User: The target is the bacterial twitching motility protein PilT.

Target sequence: MSGSAPFLLDTHVVVWAVHEPDRLSTHARALITDVRHELLVSAASAWELATKSRVGKLPGGELLVATFEQQVAALGATLVDITPQDAILAGGFAWSHRDPFDRMLAAQALTRSGVLVTADPALTALAAVPTVW

Starting binder: SEEINADDVKATETYIELFYLPYLKPGGDDPEQLRLFKNWLRAVIRFYERRIAEGDSPRLRKAVADLRALIEALS

Here is the predicted structure of the unmutated complex.
């Protein structure tokens, strides 16, 4: 139970939980709301959200960015730092996908023996990383 | 802008309904979860208050009042 793998949330999951909860699958919603699960949110997601909000690709994102740490905590999730090991793995592992935020999330799931909560086909197709949706 | 602020209020209400109320109220009496939720509500209030200081908004004033009342009710 508490020794099960942590669930690392994809950035889109964090956004959908706040802005478009109907986009969450029934399974993802159940995972996120169950206090028995260890939920993780990457600092890389903060960087992605701040970037998208600045360039106008995240309507309503200013509140999410401004309250990010508090929202992560209220969701019952732990905000995890990007370590140099995470960054080196994200930059270097054999995967043709170029999105640096997706690469970081995949790397952090690997370094923490976690499961990535994501609907992104690129991430679900990556065999090395367990995913759920 | 007012559109962004309106979307933010709706998102806050949706988050409360979807993730907080079902989880905390039916079987929970977890003081730490309640404390973290109230901290988030206070952060939202601070964000709205900064927006009101930049340009007054009846919708934001009502949202702040509603959030303060919610925090009181949870105490």
């Amino acid at each position: 139970m508490s020794g099960s793998a942590p669930f690392l949330l994809d950035t889109h999951v964090v956004v959908w939980a706040v802005h478009e909860p109907d986009r969450l699958s029934t399974h993802a919603r159940a995972l996120i709301t169950d206090v028995r699960h260890e939920l993780l949110v990457s600092a890389a997601s903060a960087w992605e959200l701040a970037t998208k909000s600045r360039v106008g690709k995240l309507p309503g994102g200013e509140l999410l960015v401004a309250t990010f740490e508090q929202q992560v905590a209220a969701l019952g999730a732990t905000l995890v730092d990007i370590t140099p090991q995470d960054a080196i793995l994200a930059g270097g592992f054999a995967w043709s996908h170029r999105d640096p935020f997706d690469r970081m999330l995949a790397a952090q799931a690997l370094t923490r023996s976690g499961v990535l909560v994501t609907a992104d086909p690129a991430l679900t197709a990556l065999a090395a990383v367990p995913t759920v949706w | 802008s007012e559109e962004i602020n309106a979307d933010d209020v709706k998102a806050t209400e949706t988050y409360i309904e979807l993730f907080y109320l079902p989880y905390l109220k039916p079987g929970g009496d977890d003081p730490e979860q309640l404390r973290l939720f109230k901290n988030w509500l206070r952060a939202v209030i601070r964000f709205y208050e900064r927006r009101i200081a930049e340009g007054d908004s009846p919708r934001l004033r009502k949202a702040v009042a509603d959030l303060r009342a919610l925090i009181e009710a949870l105490s």

All structures and outcomes here are computed predictions, not experimental measurements. What happens when the binder's threonine 14 goes to isoleucine and tyrosine 23 to tryptophan?

Expert: The pair ranks far worse than the start, which remains the baseline. On the binder's first helix, Thr14 originally rests on target Pro21, and Tyr23 on target Thr33. The variant cannot be placed reliably on the target, so its contacts are unknown, and neither mutation can be blamed alone.

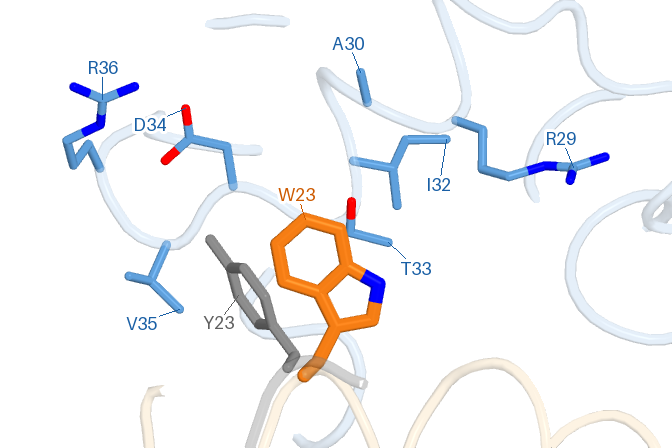
Tyrosine 23 to tryptophan is overlaid on the earlier pose, with the old side chain gray, the new one orange and target residues, including Thr33 and Val35, blue. Here and below, any dashes link polar atoms that lie close in one sampled model; a bond that most other predictions lack is treated as absent in the text.

User: What about alanine 11 to tyrosine with phenylalanine 37 to tryptophan?

Expert: Predicted affinity decreases sharply. In the baseline, binder Ala11 meets target His19, while Phe37, on the binder's second helix, grazes target Ala74. Both replacements are larger, so crowding is plausible, but no dependable bound structure emerges to show it.

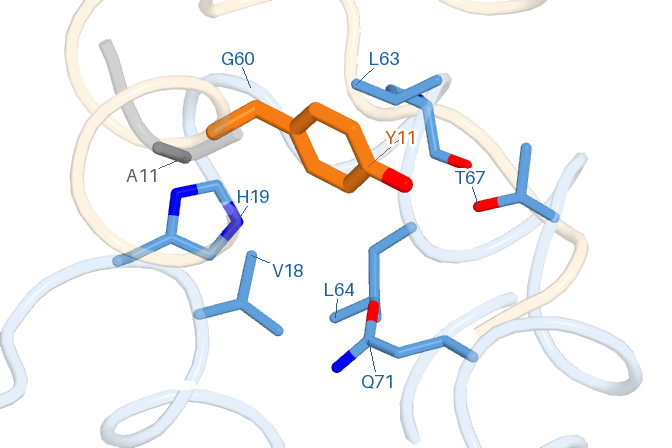
Alanine 11 to tyrosine is laid onto the earlier pose near target Val18, His19 and Leu63.

User: And phenylalanine 19 to serine?

Expert: This is predicted to destabilize the complex severely. Binder Phe19 reaches from the first helix to target Ala17, Leu24 and Thr33. With serine, the binder has no clear placement, probably because a small polar group cannot fill the ring's largely nonpolar space.

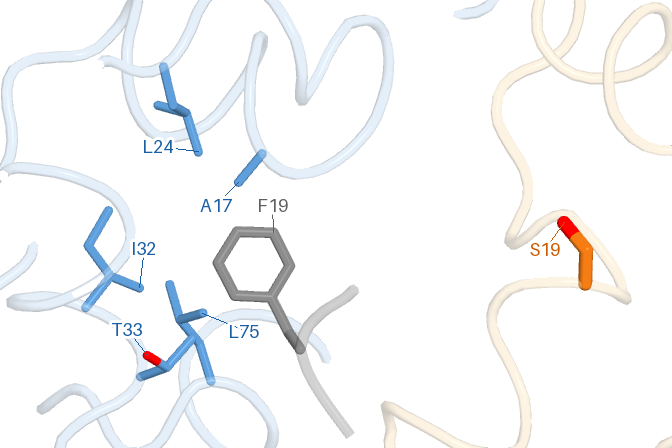
Phenylalanine 19 to serine is superimposed on the earlier pose beside target Ala17, Leu24 and Thr33.

User: How does aspartate 7 to arginine fare?

Expert: It ranks better and becomes the baseline. Asp7, on the binder's first helix, has no lasting target contact, whereas arginine hydrogen-bonds to the backbone of target Pro59, in a loop. Binder Trp40 also gains a hydrogen bond to target Gln71. Trading a negative charge for a positive one may matter more than any particular bond.

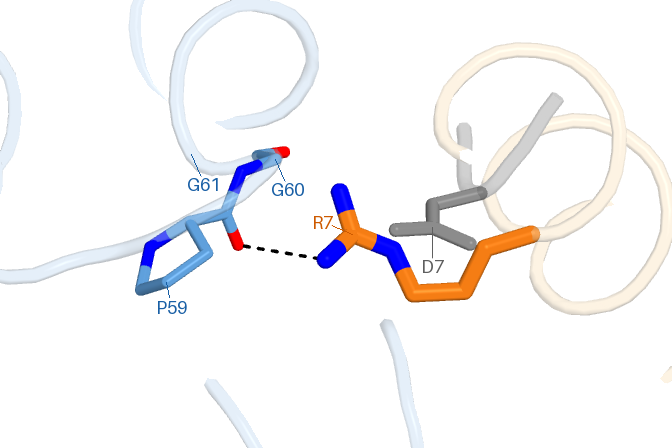
Aspartate 7 to arginine is shown with target Pro59, Gly60 and Gly61.

User: What does proline 22 to arginine do?

Expert: The modelled interface improves, and the mutation is kept. Binder Pro22 makes no consistent contact, but Arg22 hydrogen-bonds to the backbone of target Ile32 and Leu75 and lies against Thr33 and Val35. Its long side chain seems suited to reaching backbone oxygens.

The binder also shifts. Its Arg7 settles on target Pro59, and its Tyr15 meets target Val18 and bonds to the Leu75 backbone. Meanwhile, binder Leu18 leaves target Pro21, and binder Phe19 and Tyr23 leave target Thr33.

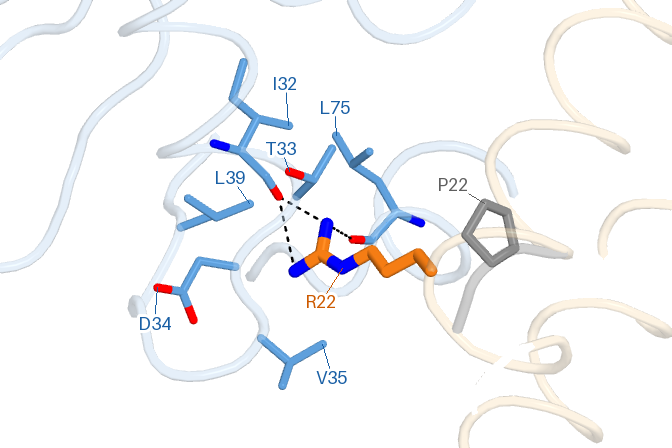
Proline 22 to arginine appears among target Ile32, Thr33, Val35 and Leu75.

User: The next step is tryptophan 40 to glutamine. What follows?

Expert: It is predicted to diminish binding greatly. Trp40, on the binder's second helix, lies across target Gln70 and Gln71, and the variant has no convincing docked arrangement. Glutamine can still form hydrogen bonds, so the broad ring is probably what is missed.

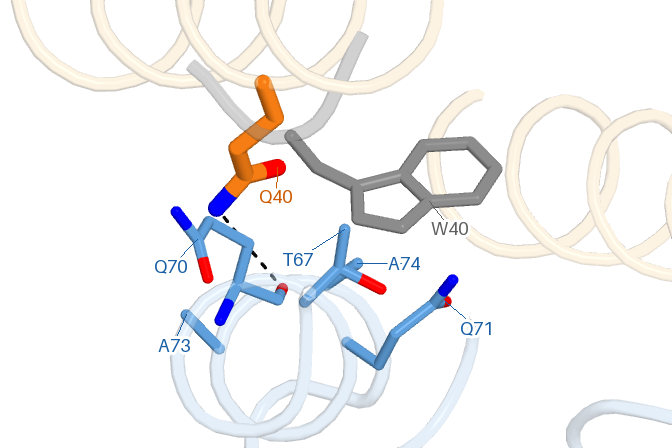
Tryptophan 40 to glutamine is drawn with target Gln70, Gln71 and Ala74.

User: And arginine 50 to isoleucine?

Expert: That ranks far worse, with no trustworthy placement. Arg50, on the binder's second helix, only brushes target Ala66, so the contacts do not explain so large a loss.

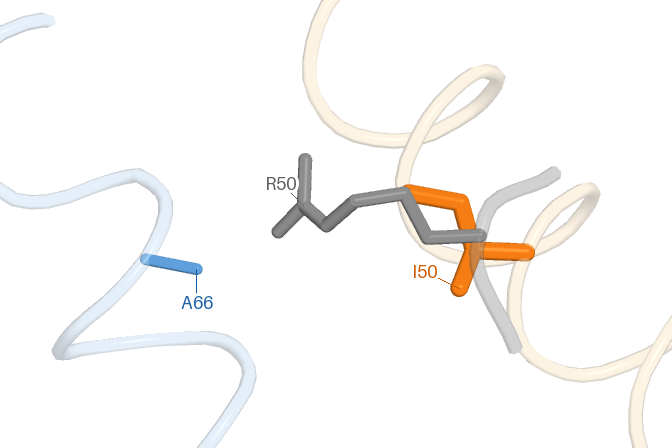
Arginine 50 to isoleucine is shown beside target Ala66.

User: What about arginine 7 to lysine?

Expert: Predicted affinity is about unchanged, and the baseline keeps arginine. Binder Arg7 rests on target Pro59 and bonds to its backbone, while lysine hardly reaches it. That bond therefore looks dispensable, and positive charge, or simply the absence of aspartate, may be enough.

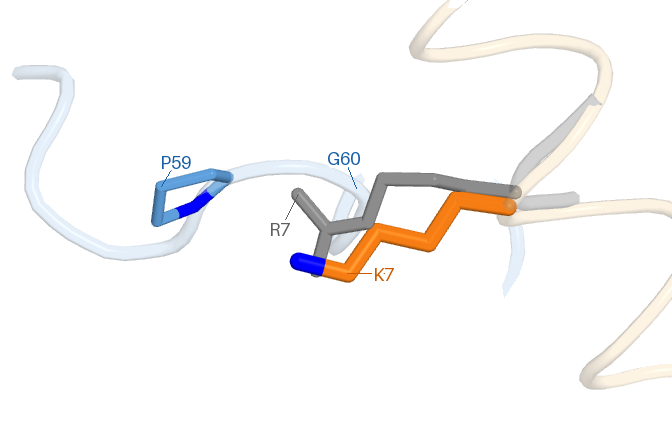
Arginine 7 to lysine appears next to target Pro59 and Gly60.

User: How does valine 44 to leucine turn out?

Expert: The modelled interface deteriorates badly. Val44, on the binder's second helix, sits against target Leu63, and with leucine the binder's position becomes uncertain. Both are hydrophobic, which suggests a fit too snug for a longer, differently branched side chain.

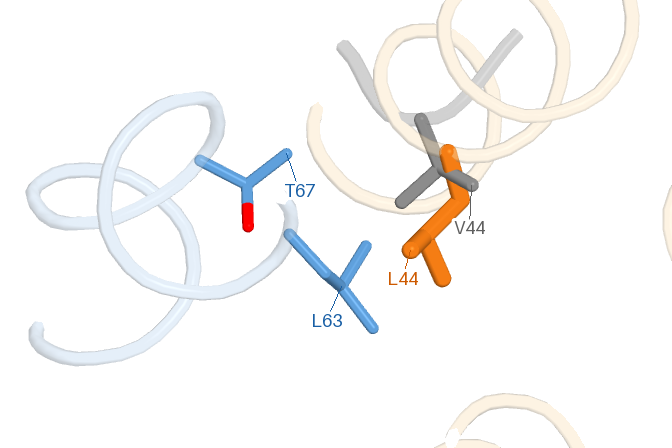
Valine 44 to leucine is shown with target Leu63 and Thr67.

User: Suppose aspartate 8 goes to tryptophan and arginine 22 to leucine?

Expert: Together they are predicted to destabilize the complex strongly, leaving no reliable structure. In the baseline, binder Asp8 touches target Leu63, and binder Arg22 bonds to the backbone of target Ile32 and Leu75. A leucine side chain cannot make those bonds, and tryptophan may crowd Leu63, but this step does not separate the effects.

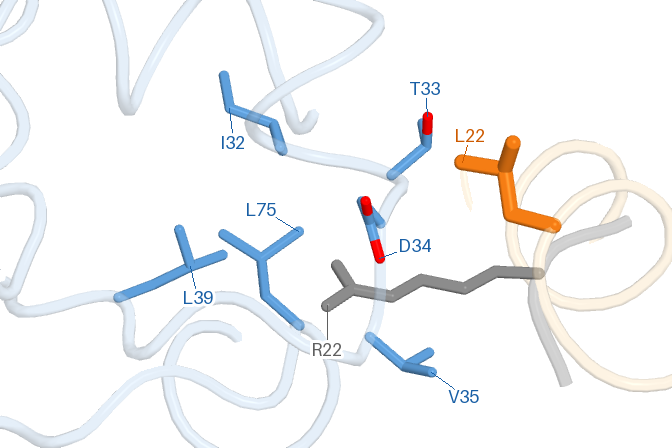
Arginine 22 to leucine is overlaid on the earlier pose among target Ile32, Val35 and Leu75.

User: What happens with threonine 14 to tryptophan?

Expert: It ranks about the same, so threonine stays. Binder Trp14 retains the contact with target Pro21, adds Val18 and hydrogen-bonds to the Ala17 backbone, while binder Leu18 picks up target Thr33. There appears to be room for a large residue here, though the extra contacts bring no clear benefit.

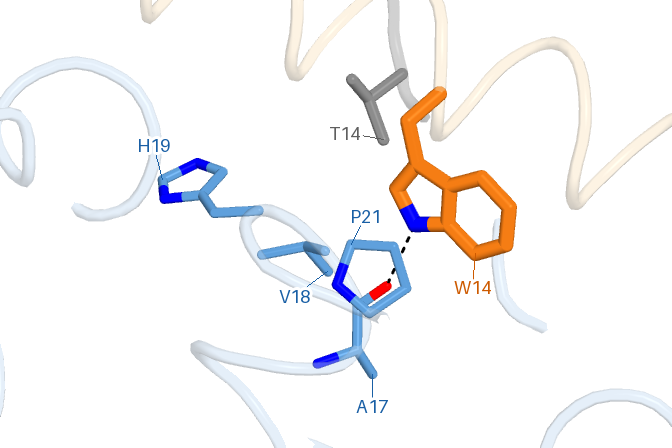
Threonine 14 to tryptophan is drawn beside target Ala17, Val18 and Pro21.

User: And alanine 43 to leucine?

Expert: Predicted affinity decreases steeply. Ala43, on the binder's second helix, nestles against Thr67 and Gln70 of a target helix. The variant finds no well-defined position, plausibly because leucine holds apart helices that a methyl group lets approach closely.

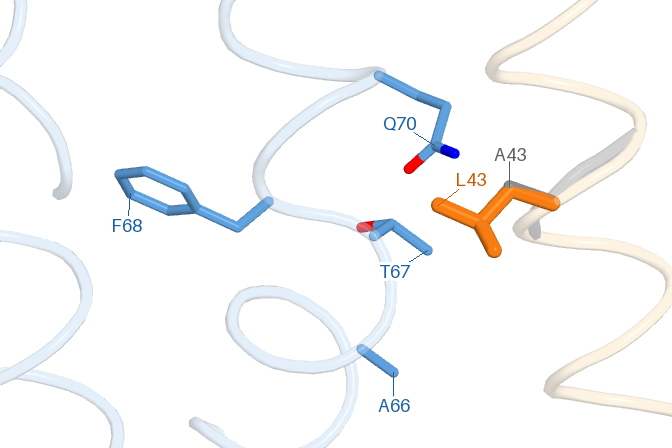
Alanine 43 to leucine is laid onto the earlier pose near target Thr67 and Gln70.

User: What about tyrosine 23 to phenylalanine with arginine 50 to tyrosine?

Expert: The combination ranks worse and is dropped. In the current baseline, binder Tyr23 touches target Val35 and hydrogen-bonds to the Leu75 backbone. Phenylalanine lacks the hydroxyl and instead leans on target Leu75 and Gly76. Binder Tyr50 loses arginine's faint contact with target Ala66. The missing bond could be the cost, but either mutation may be responsible.

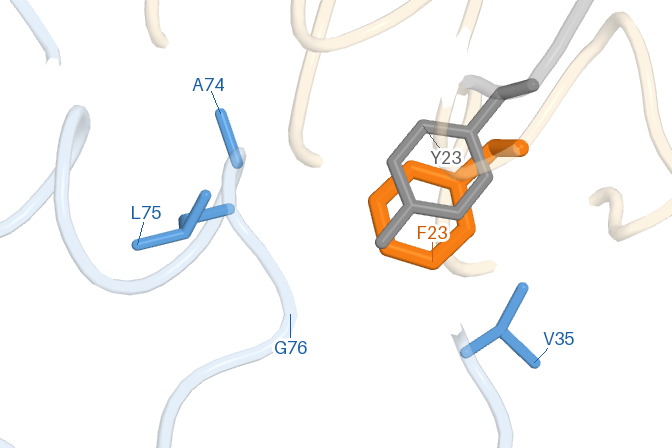
Tyrosine 23 to phenylalanine is shown with target Val35, Leu75 and Gly76.

User: How does tyrosine 15 to phenylalanine fare?

Expert: It is predicted to boost binding greatly and joins the baseline. Tyr15, on the binder's first helix, contacts target Val18, Gln71 and Ala74 and hydrogen-bonds to the backbone of Gln71, Ala74 and Leu75. Phenylalanine gives up those bonds and sits among target Val18, Ala74 and Leu75. These side chains are all nonpolar, so burying a hydroxyl there probably costs more than its bonds repay.

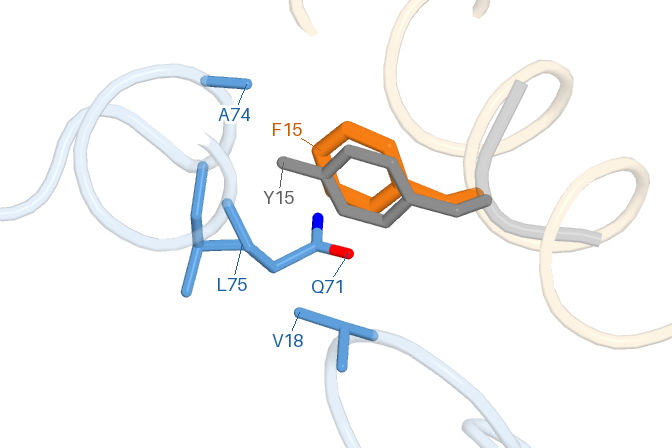
Tyrosine 15 to phenylalanine appears among target Val18, Gln71, Ala74 and Leu75.

User: And leucine 36 to lysine?

Expert: The modelled interface holds roughly steady, and leucine stays. Either residue, on the binder's second helix, lies against target Ala73. Lysine's hydrocarbon stem can presumably stand in for leucine while its charge faces water.

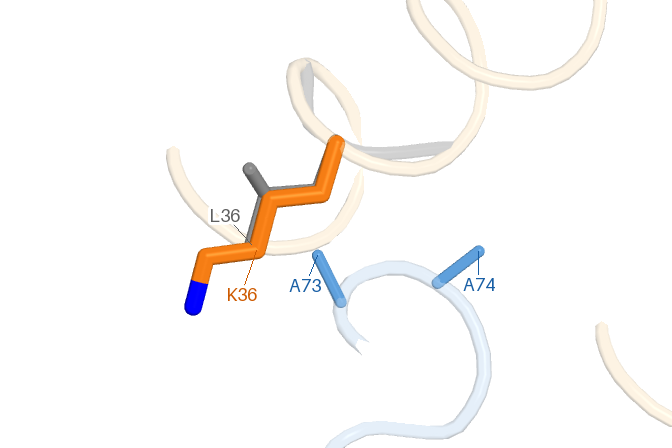
Leucine 36 to lysine is drawn with target Ala73 and Ala74.

User: What does aspartate 8 to glutamate do?

Expert: It ranks about level with the baseline and is not carried forward. Binder Glu8 still touches target Leu63, now bonds to its backbone and reaches Gly60, but it also approaches the like-charged Glu62. Elsewhere, binder Ile4 gains target Pro59 and Gly60, binder Thr14 replaces Phe15 against target Val18, and binder Trp40 loses its bond to target Gln71. The gains and losses may cancel.

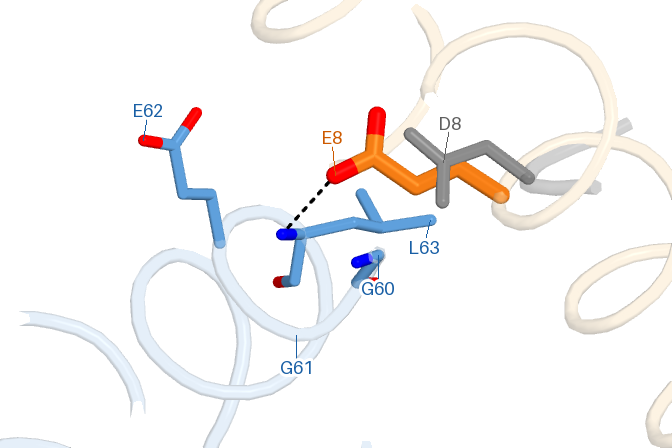
Aspartate 8 to glutamate is shown beside target Gly60, Glu62 and Leu63.

User: What about threonine 14 to asparagine with glycine 28 to isoleucine?

Expert: Predicted affinity increases, and both mutations enter the baseline. Binder Asn14 keeps the contact with target Pro21, adds Val18 and hydrogen-bonds to its backbone. In a binder loop, Ile28 offers a hydrophobic surface to target Val35, where glycine has no stable contact. Binder Ile4 also gains target Pro59, binder Phe15 gains target Gln71, and binder Ala11 trades target His19 for Val18. Either mutation, or both, could account for the improvement.

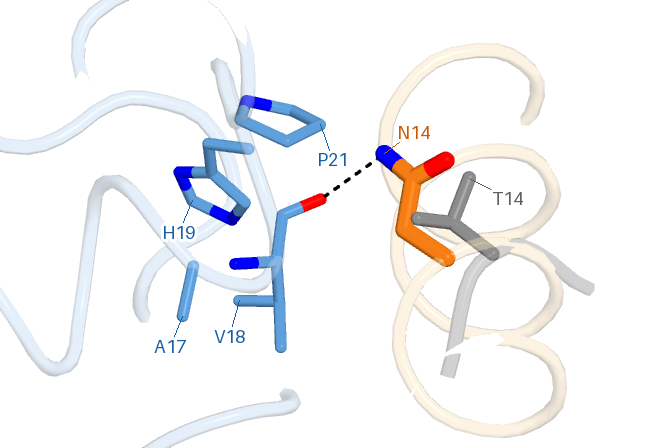
Threonine 14 to asparagine appears with target Val18, His19 and Pro21.

User: Which design is best overall?

Expert: The current baseline, which ranks far better than the start. It carries aspartate 7 to arginine, threonine 14 to asparagine, tyrosine 15 to phenylalanine, proline 22 to arginine and glycine 28 to isoleucine, and its interface is predicted with confidence.

Its sequence: SEEINARDVKATENFIELFYLRYLKPGIDDPEQLRLFKNWLRAVIRFYERRIAEGDSPRLRKAVADLRALIEALS

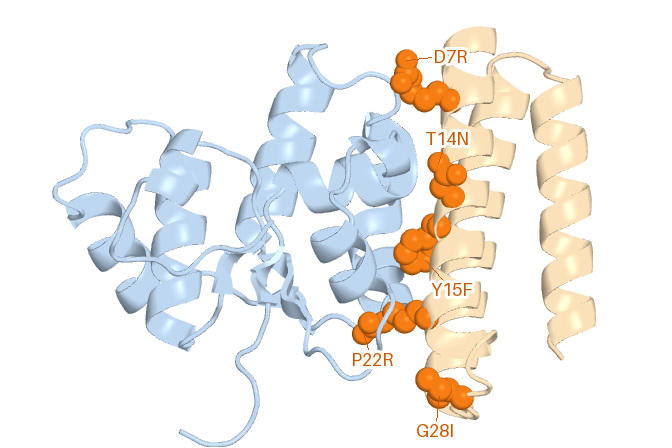
The whole final complex shows the target in pale blue and the binder in pale orange, with side chains that differ from the start as orange spheres.

User: So what does this target want from a binder?

Expert: On the binder's first helix, the predictions favor phenylalanine at 15, against target Val18, Ala74 and Leu75, and arginine at 22, bonding to the backbone of target Ile32, Asp34 and Leu75. Arginine or lysine suits position 7, near target Pro59. Binder Phe19 is strongly preferred to serine in the starting design, although it has no steady target contact in the final one. Binder Asn14, Tyr23 and Ile28 also look useful, but their support comes from paired mutations.

On the second helix, the predictions favor a broad tryptophan at 40 over target Gln70 and Gln71, a small alanine at 43 and a compact valine at 44 against target Leu63. Binder Phe47 covers target Glu62, Leu63 and Ala66, and binder Arg51 forms a salt bridge with Glu62, though no step tests either.

They argue against leucine's extra bulk at 43 or 44, a hydroxyl on the ring at 15, and smaller polar residues replacing the rings at 19 or 40. Binder Arg50 is also best retained, for reasons its contacts do not reveal.